Side-chain replacements in an antibody Fv against a DUF7718 protein

The target is a DUF7718 domain-containing protein from a Chloroflexota bacterium.

Target sequence: MRHVEFRRLLEDNIALRVEFDSERGRIIHFVAQLECQFDDDETWIAVVRYDTAHGYAHRDTMHPHQREEKTRMTMQDYNEAFTMAVNDIVGRRREYYRRYETWLKK

Starting Fv, numbered sequentially along each chain: VH: DVQLQESGPSLVKPSQTLSLTCSVTGDSVSNDHWSWIRKFPGNRLEYMGFVLMNGQAIYNPSLKSRISITRDTSKNQYYLDLNSVTTEDTATYYCANYNPEYWGQGTLVTVSA VL: DIVLTQSPATLSVTPGNSVSLSCRASQSVSDNLHWYQQKSHESPRLLIKYSSTLESGIPSRFSGSGSGTDFTLSINSVETEDFGMYFCQQTAQFPFTFGGGTKLEIK

Predicted complex (target, then binder):
């Protein structure tokens, strides 16, 4: 079993956090999470999280003042789900940042 | 037992591309994540980047415009390409897995006119 | 980037004595801190992973401790085969970084 766990800065205040275990080239479970810093606070806040908790791949959309929104991913292959999750986070990072920032000011 | 062996030139001229091959035995290159790490004169180590088992590569930002890490599962090898080298790229280059727990023997590459 | 500062840069020791090597991180790395040994003309060897977990095949005279920003590698009763360079590495945040190393040499 191989373990991967790291954070990667995408921009000064936006990071991707990755954690997964794999066996013989297949992901057993994963987390891919967008983390952001707002204002001058050094705290990293989870904004979007893809993971395989509960036995299937899903996306959690975090809200500062409401319960998170959970959306099931349609693909069953965790390797594909992980790849899509990373691509979504990297590609839409600024959209996710601005959306959460708007909710914070609510 | 997993073994890693670097191969490639020991001398490269400035502005050229440094190309290295890592041959992996004892496991499939598809079953792990693989990195390149270099050691400069003076004992400074730099983690250059890695390729995940899904084929996605992640590079040290200090090198991202010059570095490429790729693999060939049919040959059980992975590769480093480092473009536009200068004398500051003179180092011993190691292939390794992600952590790393397995290291190649290392190959000294000198960049000199 | 997370900077790892190792101290001392050189440590001279008589075999049989015990030593401690320090690694300090510029920000918290939790327990994602690993220790390597590199002897002359050899590749690095993993000694300790995740701050305190001894790698299989490494002698029990090696141990690691610490969390967050302050980490220690300890060698009880140093043997002549232990002389060489020691590096810490963090894997909490990419790019993964190494400390500048501590040279352990015979006194």
């Amino acid at each position: 079993m191989r373990h991967v766990e790291f954070r990667r800065l995408l921009e000064d205040n936006i990071a991707l956090r990755v954690e997964f275990d794999s066996e013989r080239g297949r992901i057993i479970h994963f987390v891919a999470q967008l983390e952001c810093q707002f204002d001058d606070d050094e705290t990293w806040i989870a904004v979007v999280r893809y993971d395989t908790a509960h036995g299937y791949a899903h996306r959690d959309t975090m809200h500062p003042h409401q319960r998170e929104e959970k959306t099931r991913m349609t693909m069953q292959d965790y390797n594909e789900a992980f790849t899509m999750a990373v691509n979504d986070i990297v590609g839409r990072r600024r959209e996710y940042y601005r959306r959460y920032e708007t909710w914070l000011k609510k | 037992d997993v073994q890693l062996q670097e191969s490639g030139p020991s001398l490269v001229k400035p502005s050229q591309t440094l190309s290295l091959t890592c041959s992996v035995t004892g496991d499939s290159v598809s079953n792990d994540h693989w990195s390149w790490i270099r050691k400069f004169p003076g004992n400074r180590l730099e983690y250059m980047g890695f390729v995940l088992m899904n084929g996605q590569a992640i590079y040290n930002p200090s090198l991202k415009s010059r570095i490429s890490i790729t693999r060939d599962t049919s040959k059980n090898q992975y590769y480093l390409d480092l473009n536009s080298v200068t004398t500051e790229d003179t180092a011993t280059y190691y292939c390794a897995n992600y952590n790393p727990e397995y290291w190649g023997q290392g190959t000294l590459v000198t960049v000199s006119a | 980037d997370i900077v790892l500062t190792q101290s001392p840069a050189t440590l001279s020791v008589t075999p049989g004595n015990s030593v401690s090597l320090s690694c300090r991180a510029s920000q918290s790395v939790s327990d994602n801190l690993h220790w390597y040994q590199q002897k002359s003309h050899e590749s690095p060897r993993l000694l300790i992973k995740y701050s305190s977990t001894l790698e299989s095949g490494i002698p029990s005279r090696f141990s690691g401790s610490g969390s967050g920003t302050d980490f220690t590698l300890s060698i009880n009763s140093v043997e002549t085969e232990d002389f060489g360079m020691y590096f810490c590495q963090q894997t909490a945040q990419f790019p993964f970084t190494f400390g500048g190393g501590t040279k352990l040499e015979i006194k």

Every structure and binding outcome here is a computed prediction, and nothing has been measured.

The first mutant is heavy-chain p.His33Asn in CDR-H1, where the histidine rests against target Val4 and Phe20. It ranks far lower than the starting design, which remains the running best. The asparagine only grazes those two residues. Heavy-chain Met53 also loses target Arg26 and Ile27, and heavy-chain Ile58 loses target Arg8. This looser packing probably outweighs a new hydrogen bond from heavy-chain Asn31 to the backbone of target Gly25.

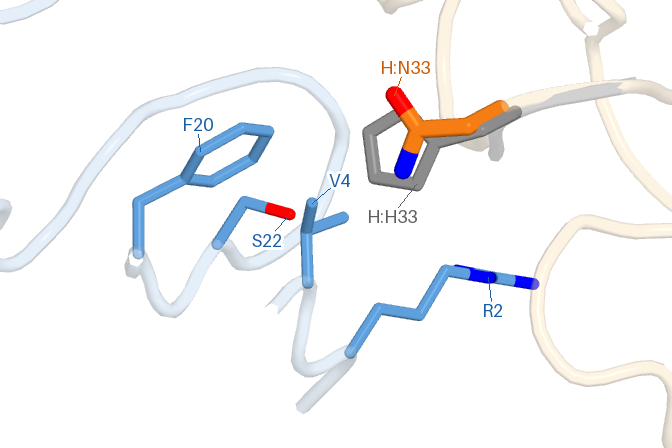
Heavy-chain p.His33Asn, with the old side chain in gray, the new one in orange, and target Arg2, Val4, Phe20 and Ser22 in blue. The close-ups each come from a single predicted structure, whose polar contacts are dashed; only those that persist from model to model count as bonds in the text.

Light-chain p.Ala92Lys changes a CDR-L3 residue whose backbone hydrogen-bonds to the backbone of target Arg7. Predicted binding is stronger, and this mutant becomes the running best. Lysine keeps the same bond and adds no side-chain contact, so the contacts do not explain the gain.

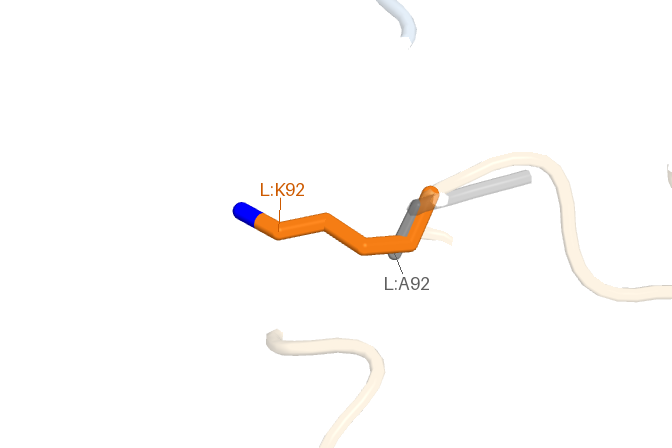
Light-chain p.Ala92Lys, with no target residue close enough to be drawn.

Heavy-chain p.Asp32Glu lengthens a CDR-H1 acid that lies against target Arg2 and forms a salt bridge with it. The replacement is predicted to be deleterious and is dropped. Glutamate preserves both interactions. Its extra methylene may make the bridge harder to hold in this setting, but the contacts show no cause.

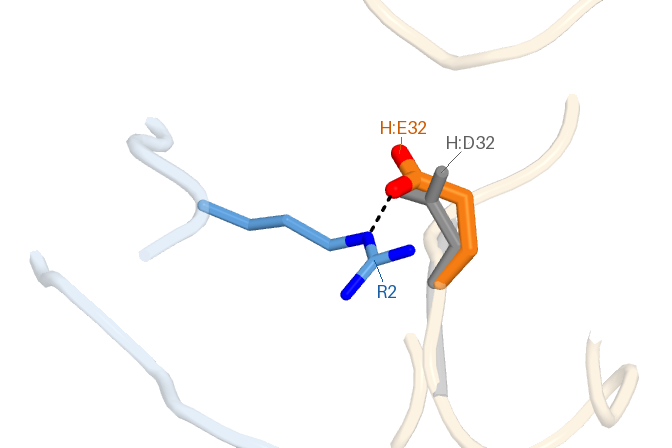
Heavy-chain p.Asp32Glu beside target Arg2.

Heavy-chain p.His33Asn now comes up on the design carrying light-chain Lys92, again removing the ring that touches target Val4 and Phe20. The mutant ranks higher and becomes the running best. Asparagine keeps contact with target Val4, while heavy-chain Met53 picks up target Phe20 and heavy-chain Asn54 reaches target Phe82. The smaller residue may let CDR-H2 settle closer here. The two asparagine mutants differ only at light-chain position 92, so a verdict from one background need not transfer to another.

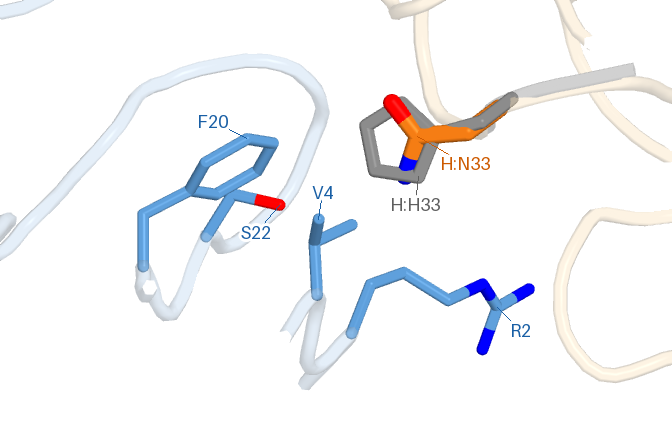
Heavy-chain p.His33Asn among target Arg2, Val4, Phe20 and Ser22.

In CDR-H2, heavy-chain p.Phe50His alters the ring that meets target Phe6. Predicted binding is far weaker, so phenylalanine stays. The mutant cannot be placed reliably on the target, leaving no contacts to read. A smaller, more polar ring is plausibly a poor partner for the hydrophobic target Phe6.

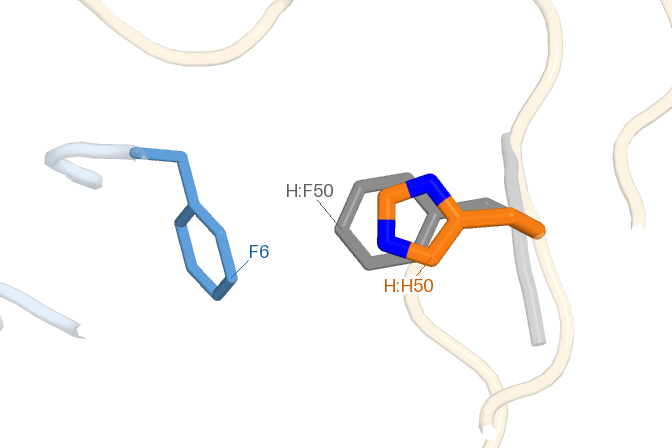
Heavy-chain p.Phe50His overlaid on the earlier design's pose, with target Phe6.

Heavy-chain p.Asp32Asn puts an amide in place of the carboxylate paired with target Arg2. This mutant ranks far lower than the running best and is discarded. Its binding geometry is too uncertain to interpret. Asparagine is about the size of aspartate but cannot form a salt bridge, which suggests that the negative charge is what matters.

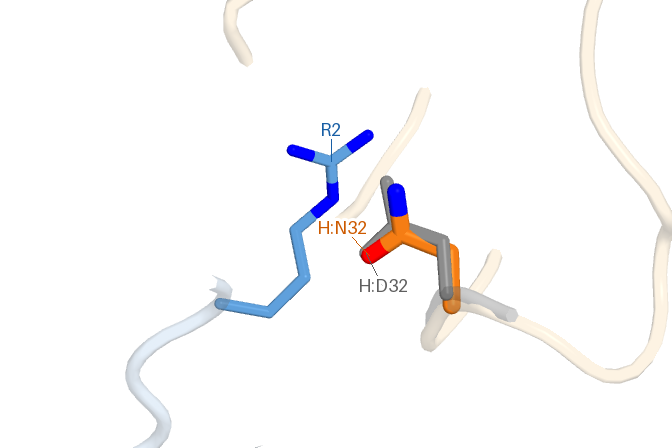
Heavy-chain p.Asp32Asn overlaid on the earlier design's pose, with target Arg2.

Light-chain p.Gln93Glu introduces an acid where glutamine hydrogen-bonds to target Arg7. It is predicted to be neutral, and glutamine is retained. The hydrogen bond becomes a salt bridge, but the added attraction may be offset by the cost of drawing charged groups out of water.

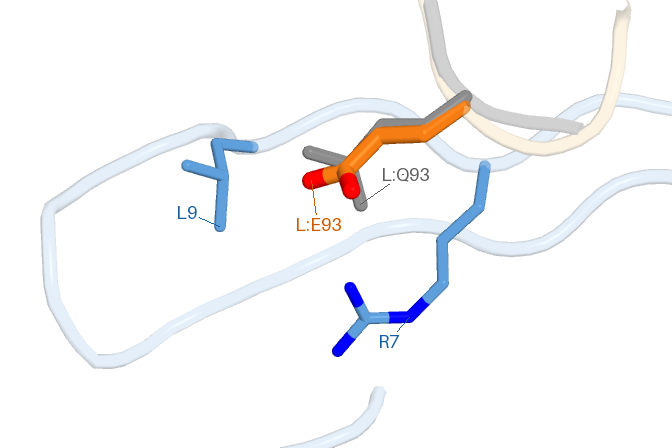
Light-chain p.Gln93Glu with target Arg7 and Leu9.

Next door, light-chain p.Lys92Leu replaces a residue that touches the target only through its backbone bond to Arg7. The mutant ranks far lower, and lysine stays. Leucine keeps that bond, while heavy-chain Ile58 loses target Arg8 and heavy-chain Asn31 gains a hydrogen bond to the backbone of target Gly25. Both shifts also occur in the first mutant, hinting at a less favorable seating of the Fv. Alanine, lysine and leucine all make the same direct contact, so the side chain's influence is probably indirect.

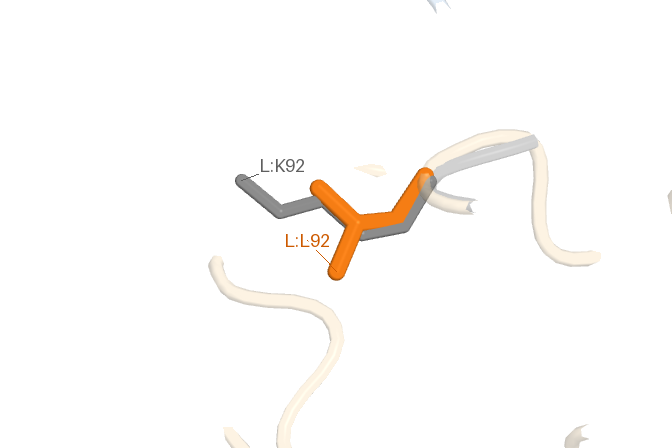
Light-chain p.Lys92Leu, with no target residue near enough to appear.

Heavy-chain p.Met53Val shortens a CDR-H2 side chain that lies across target Phe20, Ser22, Gly25 and Arg26. The replacement is predicted to be beneficial and joins the running best. Valine keeps target Phe20 and Gly25, gives up Ser22 and Arg26, and adds Ile27. Heavy-chain Gln56 also gains contact with target Thr83, as does light-chain Gln93 with target Leu9. A compact, branched side chain probably fits the hydrophobic patch at target Phe20 and Ile27 with less flexibility to lose than methionine.

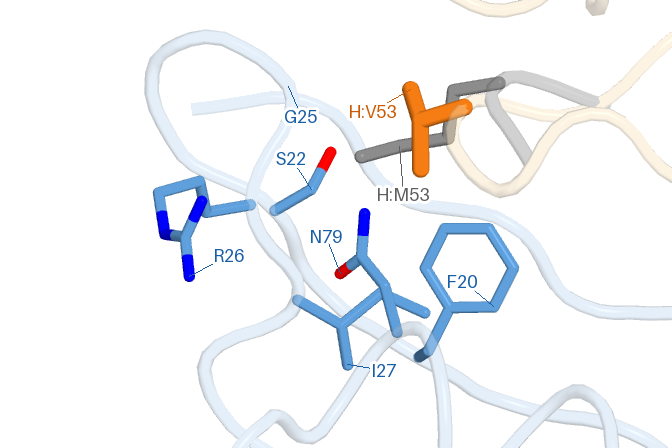
Heavy-chain p.Met53Val with target Phe20, Ser22, Gly25, Arg26, Ile27 and Asn79.

Heavy-chain p.Asn54Arg affects a residue facing a target helix, where it touches Asn79 and Phe82 and hydrogen-bonds to Thr83. Predicted binding is much weaker, and the running best is unchanged. Arginine retains only target Asn79. Heavy-chain Val53 loses target Ile27, and heavy-chain Gln56 loses target Thr83 and Val86. The long, charged side chain seems unable to reproduce the short hydrogen bond and may push the loop away.

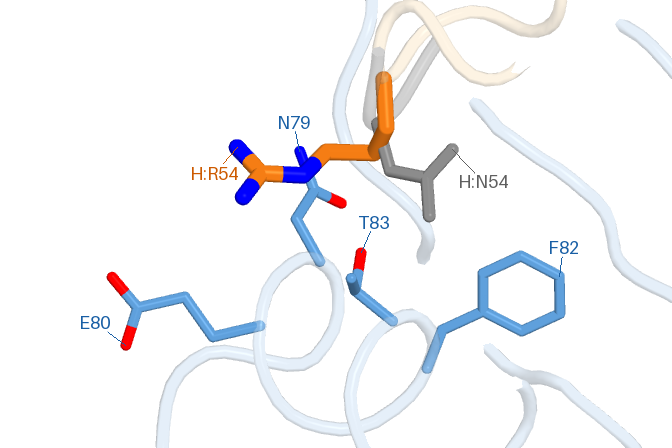
Heavy-chain p.Asn54Arg with target Asn79, Glu80, Phe82 and Thr83.

Heavy-chain p.Phe50Ser exchanges the ring against target Phe6 for a small hydroxyl side chain. It is predicted to be strongly deleterious and is not kept. No dependable model of the complex emerges. Taken with the histidine mutant, this suggests that the position needs a large nonpolar surface.

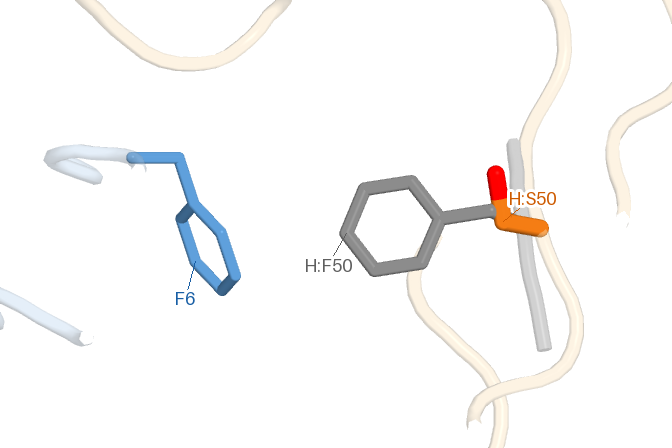
Heavy-chain p.Phe50Ser overlaid on the earlier design's pose, with target Phe6.

Light-chain p.Phe96Tyr adds a hydroxyl to the CDR-L3 ring that also sits against target Phe6. The mutant ranks lower, so phenylalanine remains. Tyrosine hydrogen-bonds to the backbone of target Glu5, but the packing with Phe6 disappears, as does the backbone bond between light-chain Lys92 and target Arg7. Satisfying the hydroxyl apparently moves the ring and its loop at a net cost.

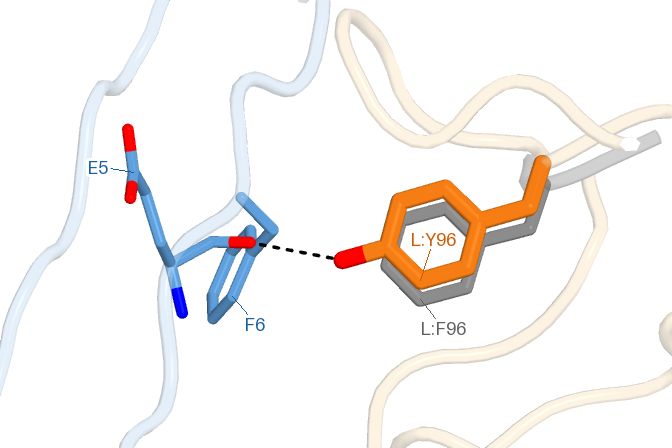
Light-chain p.Phe96Tyr with target Glu5 and Phe6.

Heavy-chain p.Asn33Leu places a hydrophobic side chain where asparagine touches target Val4. Predicted binding is weaker, and asparagine stays. Leucine reaches target Arg2, Val4 and Phe20, and heavy-chain Val53 gains target Ser22. However, heavy-chain Asp32 no longer packs against target Arg2, and heavy-chain Leu52 loses target Val4 and Phe82. Leucine seems to win its contacts by crowding out its neighbors.

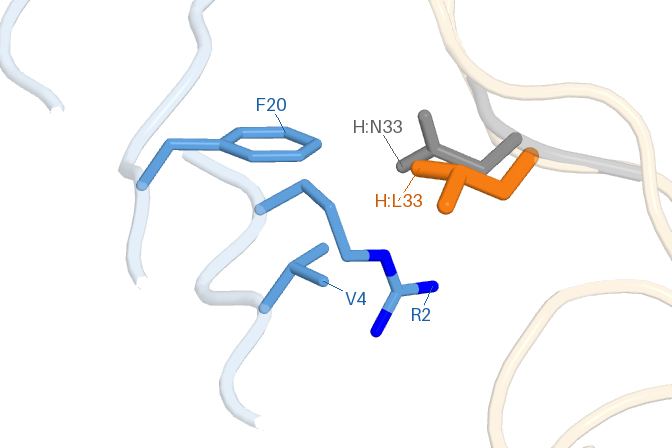
Heavy-chain p.Asn33Leu with target Arg2, Val4 and Phe20.

Heavy-chain p.Asn54Asp gives a negative charge to the residue that contacts target Asn79, Phe82 and Thr83. The mutant ranks about level with the running best and is not carried forward. Aspartate keeps all those contacts, including the hydrogen bond, although heavy-chain Gln56 loses its bond to target Asn87. Set beside the arginine mutant, this suggests that a short polar shape matters more than being uncharged.

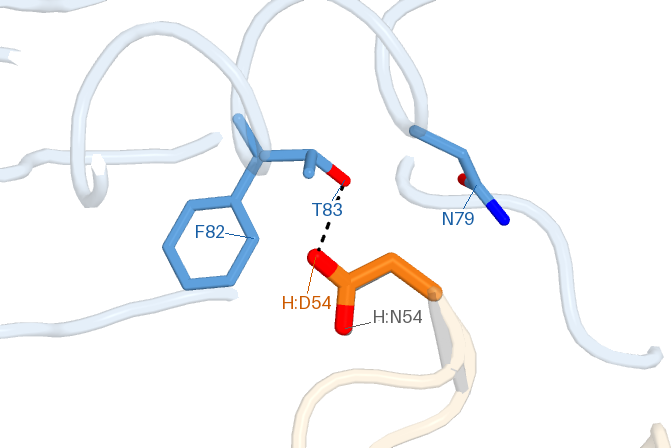
Heavy-chain p.Asn54Asp with target Asn79, Phe82 and Thr83.

Heavy-chain p.Asp32Glu returns, now alongside heavy-chain Asn33 and Val53, with the aspartate still packed against and salt-bridged to target Arg2. It is predicted to be neutral, and aspartate is retained. Glutamate again makes both interactions. The altered neighbors may accommodate its length better, though the contacts do not show why the earlier penalty vanishes.

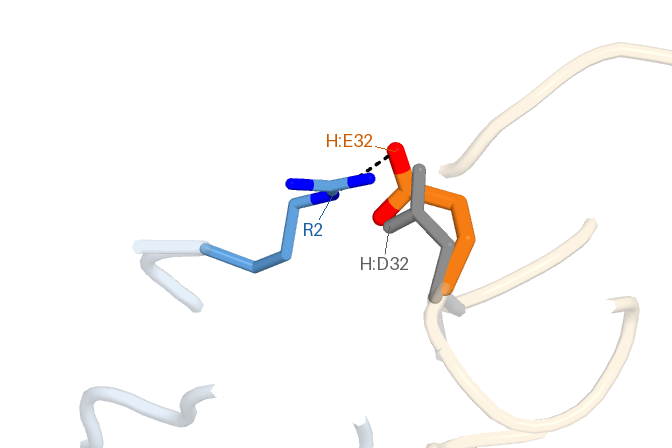
Heavy-chain p.Asp32Glu next to target Arg2.

The overall best design carries light-chain p.Ala92Lys with heavy-chain p.His33Asn and p.Met53Val. It ranks far higher than the start, and its interface is predicted with confidence.

Final Fv: VH: DVQLQESGPSLVKPSQTLSLTCSVTGDSVSNDNWSWIRKFPGNRLEYMGFVLVNGQAIYNPSLKSRISITRDTSKNQYYLDLNSVTTEDTATYYCANYNPEYWGQGTLVTVSA VL: DIVLTQSPATLSVTPGNSVSLSCRASQSVSDNLHWYQQKSHESPRLLIKYSSTLESGIPSRFSGSGSGTDFTLSINSVETEDFGMYFCQQTKQFPFTFGGGTKLEIK

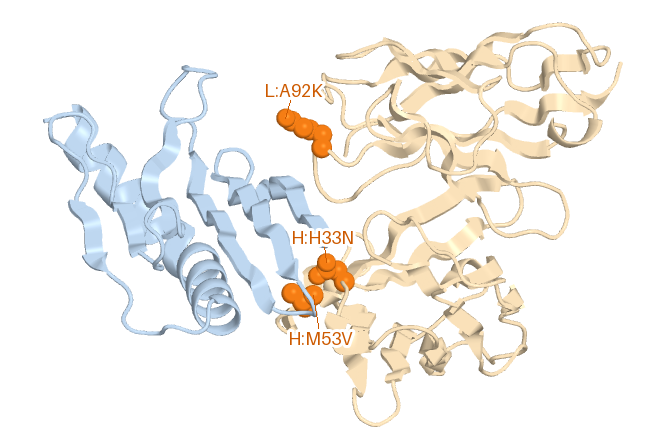
The whole final complex, with the target in pale blue, the Fv in pale orange, and side chains that differ from the start as orange spheres.

The predictions favor a binder that covers the hydrophobic residues on the target's strands with well-fitted nonpolar side chains. Target Phe6 prefers phenylalanine at both heavy-chain 50 and light-chain 96. Heavy-chain Leu52 covers target Val4, Phe20 and Phe82, and a compact valine at heavy-chain 53 suits target Phe20 and Ile27. Asparagine is favored at heavy-chain 33, but only with light-chain Lys92 present, a lysine whose own benefit has no direct contact to explain it.

Around that core, the predictions favor an acid at heavy-chain 32 for target Arg2, with aspartate the safer choice, and asparagine or aspartate at heavy-chain 54 for target Thr83. Light-chain 92 and 94 hold target Arg7 through backbone hydrogen bonds, while light-chain 93 accepts glutamine or glutamate. Heavy-chain Asn31, Gln56, Ile58 and Tyr98 also contact the target, but like heavy-chain Leu52 they are never varied, so their preferences are unknown.

The predictions argue against adding polarity to the rings around target Phe6, removing the charge facing target Arg2, placing arginine at heavy-chain 54, or using leucine at heavy-chain 33 or light-chain 92. They also disfavor a new contact that comes at the expense of the neighbors' packing or backbone bonds.